# Shaping a nanobody against the toxin YoeB

The starting design is a nanobody resting against a short helix and neighboring strands of the bacterial toxin YoeB. All structures and binding outcomes here are computed predictions, not laboratory measurements.

Target sequence: MMEIKELRDDLKLYLKKHNLLKKYNKAKGLFENNPLHPSLNTEILEPKHRLIYSFRIDIQYRAIFLYIDDNEIEIIAITNHYK

Starting nanobody: EVQLVESGGRLVRTGGSLRLSCAASGRPNGLISMGWFRQAPGKEREVVAAIGATRGKTWHADFVKGRFTISRDNAKNTVYLQMNSLKPEDTAVYYCAALERLSLFSFDYYWGQGTQVTVSS

Predicted complex (target, then binder):
């Protein structure tokens, strides 16, 4: 089972500000159970050699993350620059 | 700030093997990944392989898959590139690189000095 490290406070504030907390928590549950769940559209970002990944929170927003262990990730940013 | 020191580059024959090492020191706050790049004379620098800051993921360029393997020793804070089945086209200066997050949305590489690998016919 995958684990998402507790979000930094600035990311929690960002989610609250954009009314994304409920959607993020749903996406987090899906990701921790199966990172490949179709609704997440988990992907590696280009250039792939940087090893930076994302998953979808909703149609407009994505969480940007890194693997910090085989079964643990850290969210480093939340962005609306992907469709 | 990260400081990177490469070693292990030398002259080898076609078909030979070589292991490059990159010792990392300094202040690696925000370190995302480390990797190897190379630059042959008259060519642009190209990425060879990358490995995550701790564990988990590796990436290898298609032109080295099956021949080169990136690895790390976290206790020594050292990244390795095992190079097998070397070809003359692998001749290049090999650079260790560390990708660091500078801010929420800004990233940059720190580079080592480079180590020369020469593969003779």
């Amino acid at each position: 089972m995958m684990e998402i490290k507790e979000l930094r406070d600035d990311l929690k504030l960002y989610l609250k500000k954009h009314n994304l907390l409920k959607k993020y928590n749903k996406a987090k549950g899906l990701f921790e159970n199966n990172p490949l769940h179709p609704s997440l559209n988990t992907e590696i970002l280009e250039p792939k050699h940087r090893l930076i990944y994302s998953f979808r929170i909703d149609i407009q927003y994505r969480a940007i993350f890194l693997y910090i262990d085989d079964n643990e990730i850290e969210i480093i940013a939340i962005t609306n620059h992907y469709k | 700030e990260v400081q990177l020191v490469e070693s292990g580059g030398r002259l080898v024959r076609t078909g030979g093997s070589l292991r490059l090492s990159c010792a990392a020191s300094g202040r690696p706050n925000g370190l995302i990944s480390m990797g190897w790049f190379r630059q042959a004379p008259g060519k642009e620098r190209e990425v060879v392989a990358a490995i995550g800051a701790t564990r988990g993921k590796t990436w290898h360029a298609d032109f080295v898959k099956g021949r080169f393997t990136i690895s790390r020793d976290n206790a020594k804070n050292t990244v390795y590139l095992q190079m097998n089945s070397l070809k003359p086209e692998d001749t290049a200066v090999y650079y260790c690189a560390a990708l660091e997050r500078l801010s929420l949305f800004s990233f940059d590489y720190y580079w080592g000095q480079g180590t020369q690998v020469t593969v003779s016919s």

Numbering runs sequentially along each chain, without an antibody scheme. The binder's Val47, Ala50, Trp59 and Tyr109 surround target His49. Of its three binding loops, CDR1 meets target Ile52 and Leu66, CDR2 reaches Tyr67 and Ile68, and CDR3 covers Arg50 and Ile76.

Each step alters the best design so far, and substitutions carry forward only when predicted binding improves.

## The helix and its hydrophobic neighbors

Problem 1: Binder Ala50 sits against target His49. What does p.Ala50His do?

Solution: Predicted binding is reduced. No reliable pose emerges, perhaps because a ring cannot fit where a methyl group does.

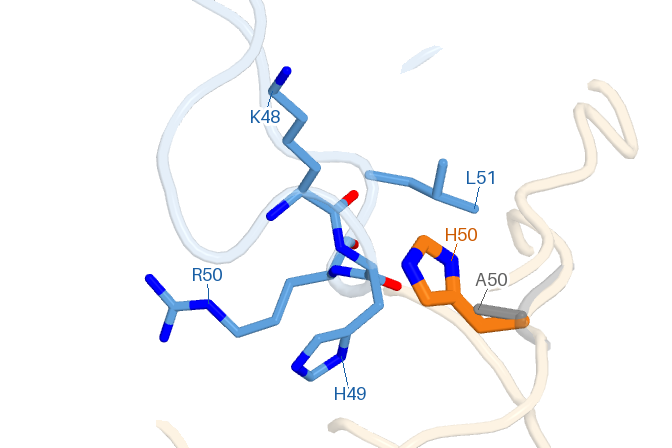
p.Ala50His on the earlier pose, with the old side chain gray, the new one orange and target Lys48 to Leu51 blue. The close-ups each come from a single predicted structure, whose polar contacts are dashed; the discussion ignores those that don't recur across predictions.

Problem 2: Binder Ile32 contacts target Ile52 and Leu66, while binder Arg55 skims target Tyr67 to Asp70. What about p.Ile32Pro with p.Arg55Lys?

Solution: The variant is expected to be a much weaker binder, and its placement is uncertain. Lysine preserves the charge and proline may distort CDR1, but their effects are not separated.

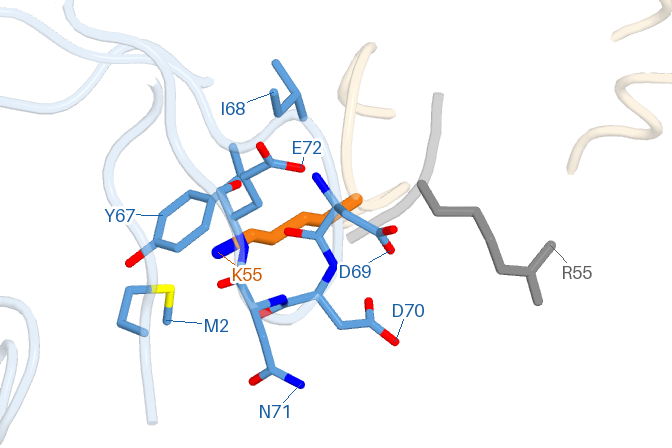
p.Arg55Lys on the earlier pose, near target Tyr67 to Asp70.

Problem 3: Binder Gly52 grazes target Leu51. How does p.Gly52Asp fare with p.Ile32Val, which shortens the side chain facing target Ile52 and Leu66?

Solution: This design is less likely to bind, by the model. It finds no dependable pose, possibly because aspartate pushes a charge against a nonpolar leucine.

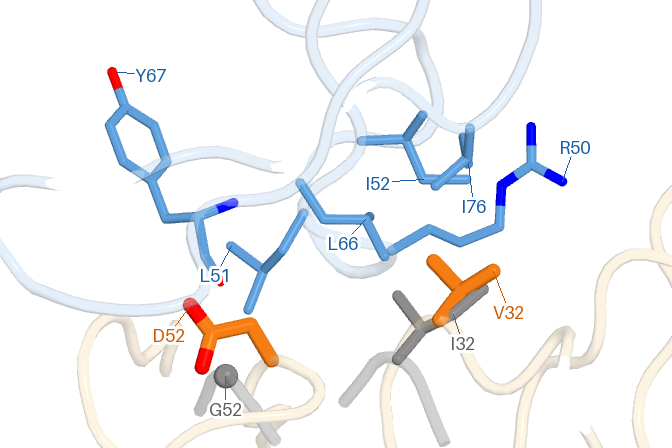
p.Ile32Val and p.Gly52Asp near target Leu51, Ile52 and Leu66.

Problem 4: Binder Ser106 has no lasting target contact. Does p.Ser106Gly matter?

Solution: Predicted binding is essentially unchanged, so serine stays. Glycine finds no partner either.

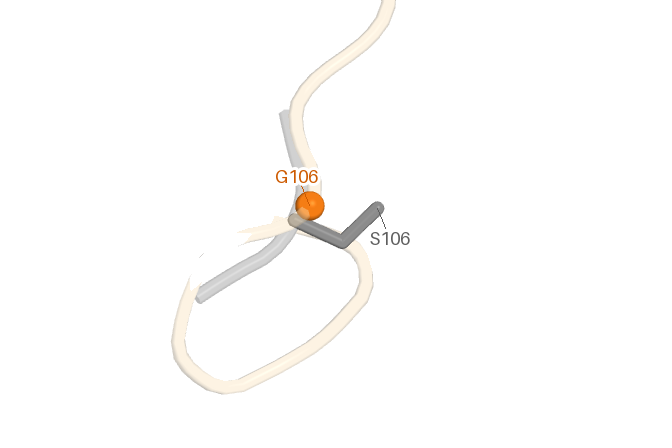
p.Ser106Gly, with no target residue close enough to draw.

Problem 5: Binder Ile51 lightly touches target Leu51. What if p.Ile51Val accompanies p.Ile32Met, opposite target Ile52 and Leu66?

Solution: The pair is predicted to destabilize the complex greatly, leaving no clear pose. Long, flexible methionine may fit poorly, though valine could also disturb the binder's own packing.

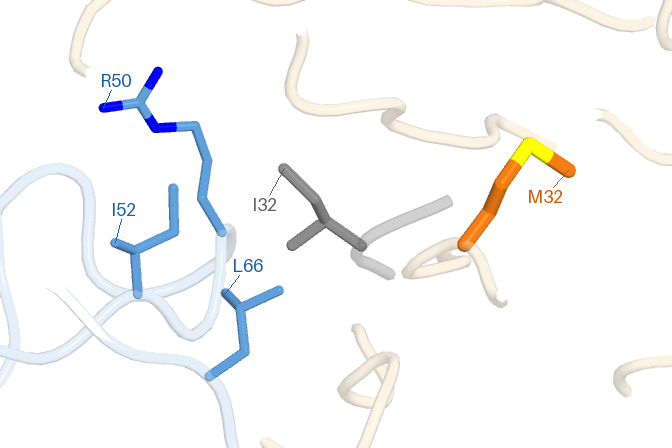
p.Ile32Met on the earlier pose, beside target Arg50, Ile52 and Leu66.

## CDR3 and the surface around target Arg50

Problem 6: Binder Ser103 makes no consistent target contact. What comes of p.Ser103Asp?

Solution: Predicted binding is improved, and Asp103 is kept. It also lacks a steady partner, so its contacts do not explain the gain.

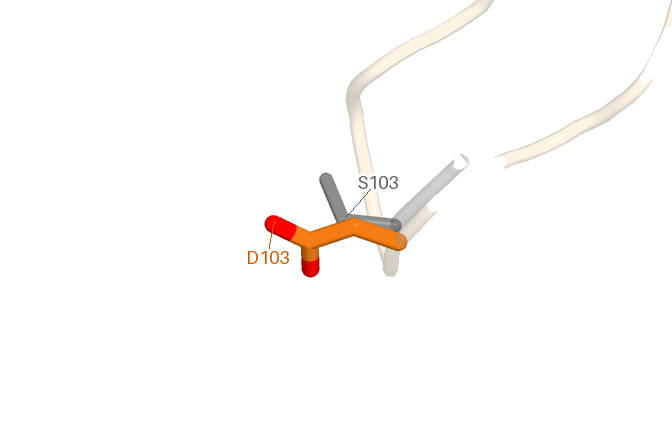
p.Ser103Asp, with no target residue in range.

Problem 7: Binder Leu99 leans on target Arg50. How does p.Leu99Glu compare?

Solution: The model finds binding about equally likely, and leucine stays. Glutamate keeps the contact and adds a salt bridge to Arg50, while binder Arg101 pairs with target Glu74. Losses elsewhere, including binder Phe107 against target Ile52, may cancel these gains.

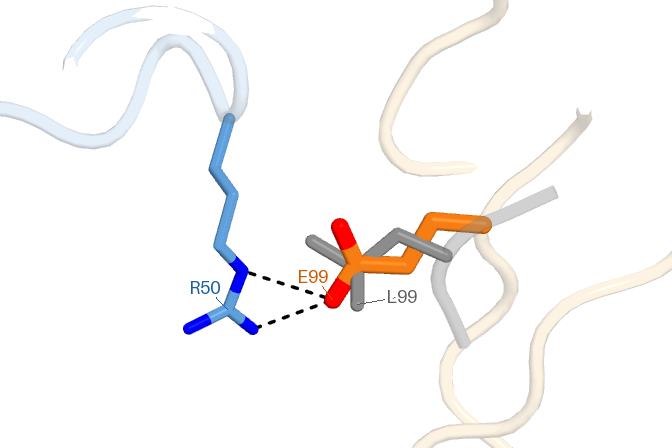
p.Leu99Glu beside target Arg50.

Problem 8: Binder Gly52 brushes target Leu51, and binder Asp108 has no regular target partner. What follows from p.Gly52Arg with p.Asp108Tyr?

Solution: Predicted binding is sharply reduced. No convincing pose remains; arginine may need room that the glycine site lacks.

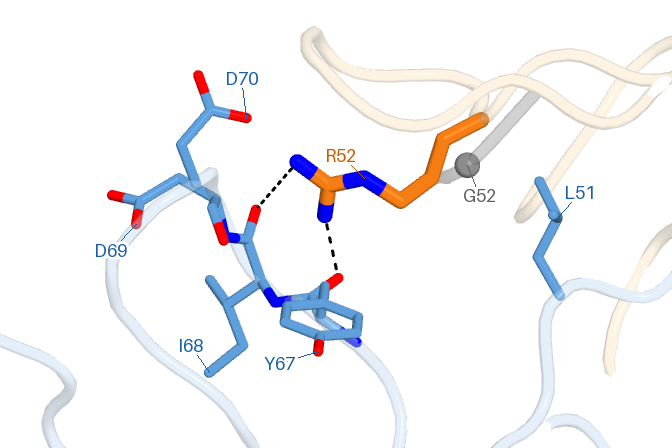
p.Gly52Arg near target Leu51 and Tyr67 to Asp70.

Problem 9: Binder Ile32 meets target Ile52 and Leu66, and binder Leu99 meets target Arg50. What about p.Ile32Leu with p.Leu99Thr?

Solution: A much weaker binder is expected, with no trustworthy pose. Altered branching at 32, shorter reach at 99, or both may spoil the fit.

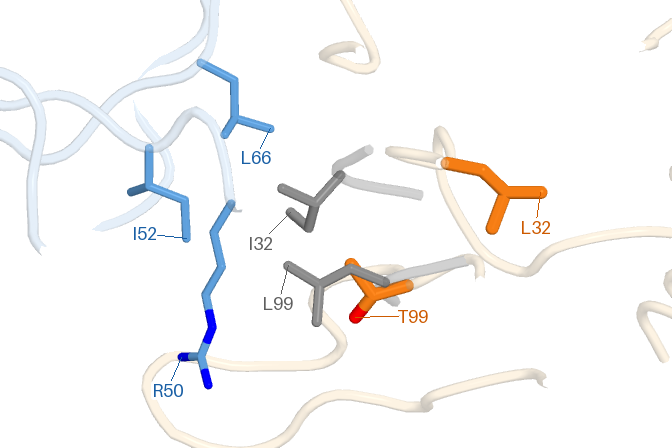
p.Ile32Leu and p.Leu99Thr on the earlier pose, with target Arg50, Ile52 and Leu66.

Problem 10: Binder Thr58 just reaches target Leu51, while binder Tyr109 hydrogen-bonds to target His49. What do p.Thr58Ile and p.Tyr109Trp do?

Solution: They are predicted to destabilize the complex. Ile58 holds no steady contact, and tryptophan lies against His49 without the hydrogen bond, suggesting that tyrosine's hydroxyl matters.

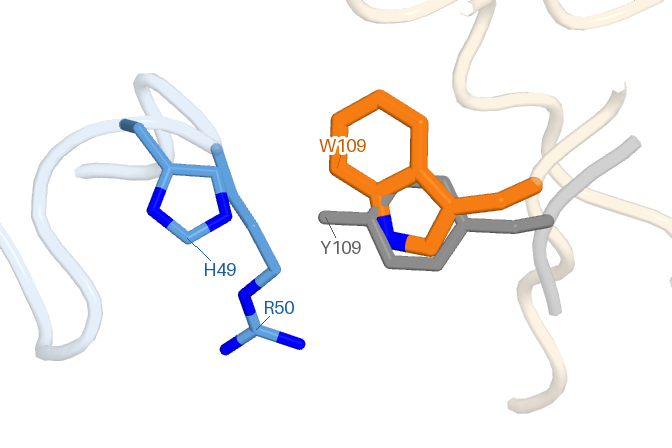
p.Tyr109Trp beside target His49 and Arg50.

## CDR2 and the target's acidic edge

Problem 11: Binder Arg55 now forms salt bridges with target Asp69 and Asp70, and binder Ile51 grazes target Leu51. How do p.Ile51Leu and p.Arg55Thr fare?

Solution: The variant is less likely to bind, by the model. Its pose is unresolved, but removing a positive charge beside two aspartates is a plausible cost.

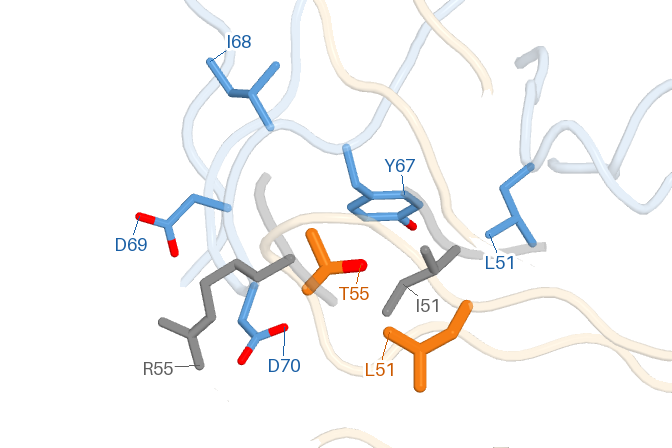
p.Arg55Thr and p.Ile51Leu near target Leu51, Asp69 and Asp70.

Problem 12: Binder Lys57 lies against target Leu51, Tyr53 and Tyr67; binder Leu104 skims target Arg8, Asp10, Ile76 and Ala77. What happens with p.Lys57Gly and p.Leu104Gly?

Solution: Predicted binding is reduced. Gly57 only brushes Leu51 and Tyr53, and Gly104 has no stable contact. Lysine's long hydrocarbon stem probably supplies packing that glycine cannot.

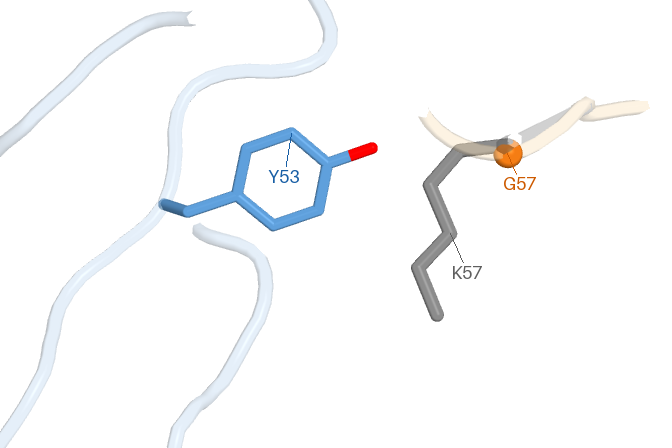
p.Lys57Gly near target Tyr53, with the old binder laid onto the new pose.

Problem 13: Binder Phe105 rests on target Ala77. What if p.Phe105Tyr joins p.Lys57Val, facing target Leu51, Tyr53 and Tyr67?

Solution: This is expected to be a weaker binder, and it cannot be placed reliably. Valine is hydrophobic but may be too short to replace lysine's stem.

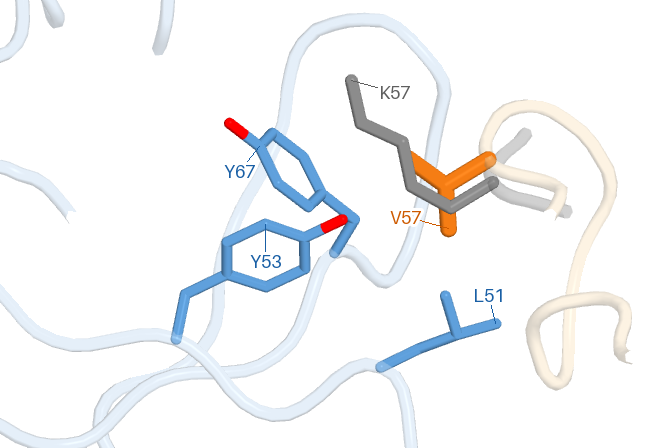
p.Lys57Val with target Leu51, Tyr53 and Tyr67.

Problem 14: Binder Arg101 contacts target Ile76 and hydrogen-bonds to its backbone, close to the target's similarly charged Arg8. How does p.Arg101Gly combine with p.Lys57Ser at the target's tyrosine patch?

Solution: Binding is far less likely, by the model, with no settled pose. Losing two long side chains probably outweighs any relief from charge repulsion.

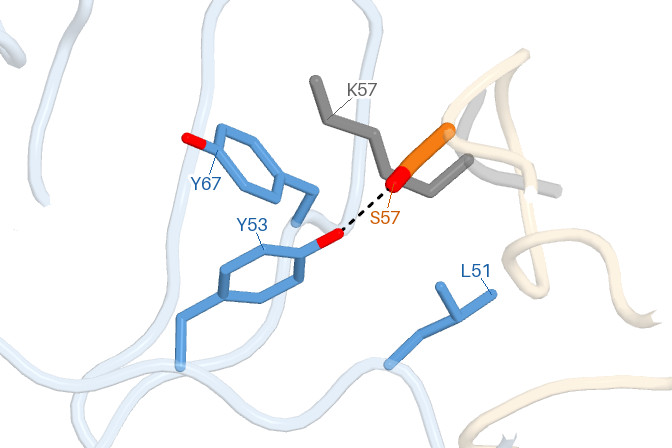
p.Lys57Ser with target Leu51, Tyr53 and Tyr67.

Problem 15: Binder Gly56 hardly reaches target Asp70, while binder Phe105 contacts target Ala77. What about p.Gly56Thr with p.Phe105Thr?

Solution: The pair is predicted to stabilize the complex, and both carry forward. Thr105 has no lasting contact, but binder Thr56 and Thr54 now hydrogen-bond to Asp70, and binder Arg101 forms a salt bridge with target Glu74. These gains may outweigh losing Thr54's bond to the target's Ile68 backbone and binder Lys57's contact with target Leu51.

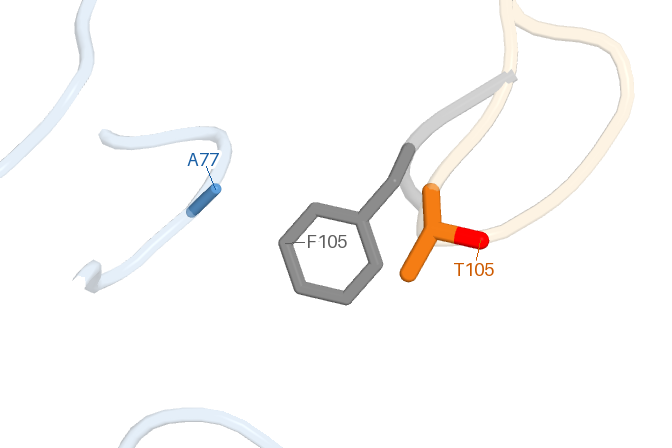
p.Phe105Thr beside target Ala77.

Problem 16: Binder Thr54 touches target Tyr67 and Asp69 and bonds to Asp70; binder Trp59 covers target Lys48 and His49. What do p.Thr54Leu and p.Trp59Ser do?

Solution: Predicted binding is greatly reduced. Leucine touches Tyr67 and Asp70 without a hydrogen bond, and serine retains only Lys48. Binder Phe37 and Tyr109 settle against His49, apparently without making up for the lost hydroxyl and ring.

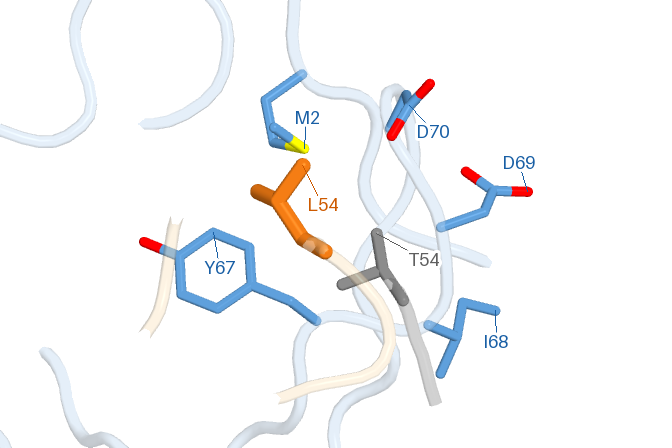
p.Thr54Leu near target Tyr67 to Asp70.

## Around target Ile52 and His49

Problem 17: In the best design so far, Ile32 contacts target Ile52, and Leu104 contacts target Asp10. How do p.Ile32Val and p.Leu104Gly fare together?

Solution: The result is expected to be a stronger binder, and both are kept. Val32 meets target Ile52 and Leu66, while Gly104 grazes target Ile76. A smaller branched residue may seat better, or glycine may relax CDR3. The setbacks in steps 3 and 12 may therefore reflect the partner substitutions, although the surrounding design has also changed.

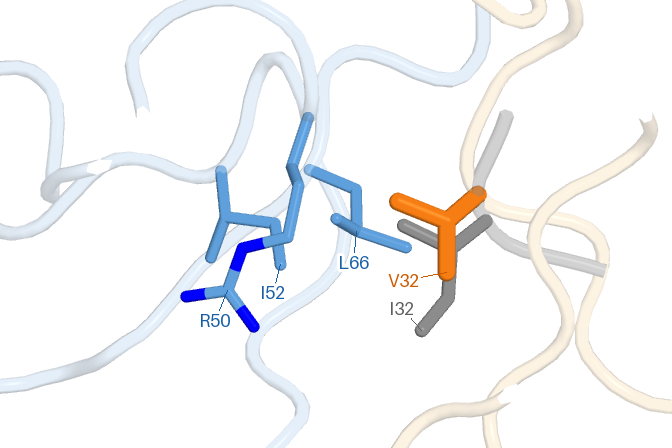
p.Ile32Val with target Arg50, Ile52 and Leu66.

Problem 18: Binder Gly52 skims target Leu51, and binder Phe107 rests on target Ile52 and Ile76. What comes of p.Gly52Val with p.Phe107Tyr?

Solution: They are predicted to destabilize the complex severely. Val52 presses on Leu51, and Tyr107 keeps only Ile52. Binder Val32, Ser33 and Thr54 lose contacts with target Ile52, Arg50 and Tyr67, respectively, suggesting that added bulk shifts the interface.

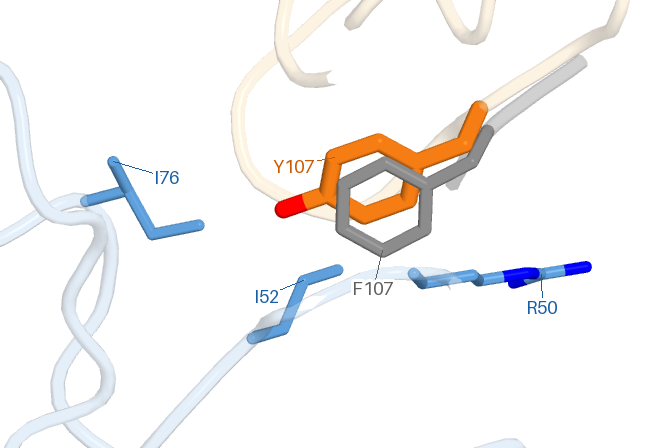
p.Phe107Tyr with target Arg50, Ile52 and Ile76.

Problem 19: Binder Ala50 touches target His49, and binder Tyr109 hydrogen-bonds to it. What about p.Ala50Gly with p.Tyr109Phe?

Solution: A far weaker binder is expected. Both new residues scarcely reach His49, though binder Phe37 moves against it, and binder Val32 loses target Ile52. Removing a methyl and a hydroxyl probably loosens the histidine's pocket.

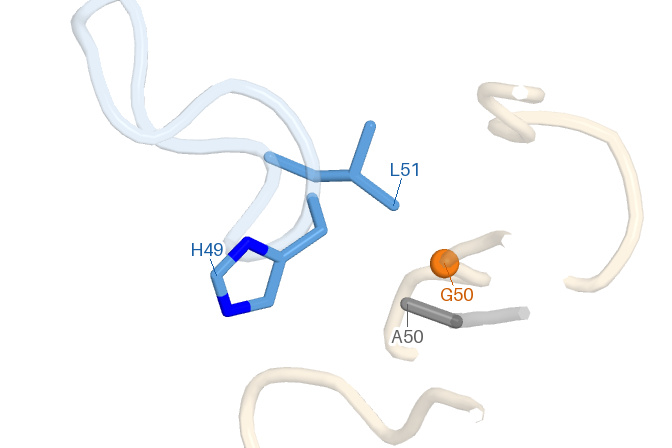
p.Ala50Gly beside target His49 and Leu51.

## The whole interface

The overall best design carries p.Ile32Val, p.Gly56Thr, p.Ser103Asp, p.Leu104Gly and p.Phe105Thr. It is expected to be a much stronger binder than the start, with moderate confidence in its modelled interface.

Final nanobody: EVQLVESGGRLVRTGGSLRLSCAASGRPNGLVSMGWFRQAPGKEREVVAAIGATRTKTWHADFVKGRFTISRDNAKNTVYLQMNSLKPEDTAVYYCAALERLDGTSFDYYWGQGTQVTVSS

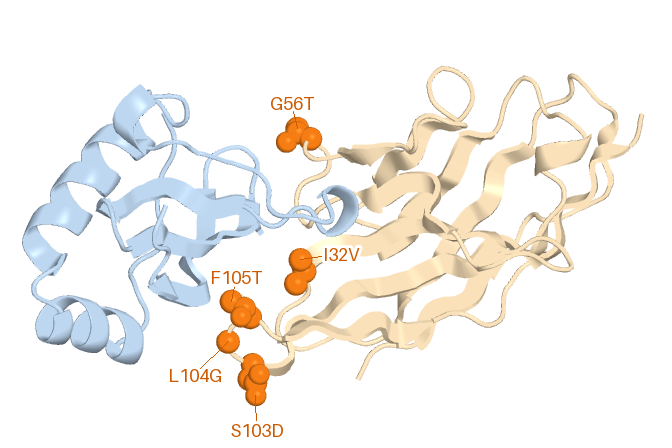
The final complex, with the target pale blue, the binder pale orange and substituted side chains as orange spheres.

The predictions favor a snug pocket for target His49, built from binder Val47, small Ala50, aromatic Trp59 and hydrogen-bonding Tyr109. The target's hydrophobic Ile52, Leu66 and Ile76 suit a compact, beta-branched residue at binder position 32 and phenylalanine at 107. Long side chains at binder positions 57 and 101 cover target Tyr67 and Ile76, while binder Ser33 and Leu99 hold target Arg50. Near target Asp69 and Asp70, the model prefers threonines at binder positions 54 and 56, with arginine between them.

Binder positions 103 to 106 appear the most open to change. The predictions argue against enlarging binder Gly52, resizing Ala50, shortening Lys57 or removing Tyr109's hydroxyl, though most of that evidence comes from paired substitutions.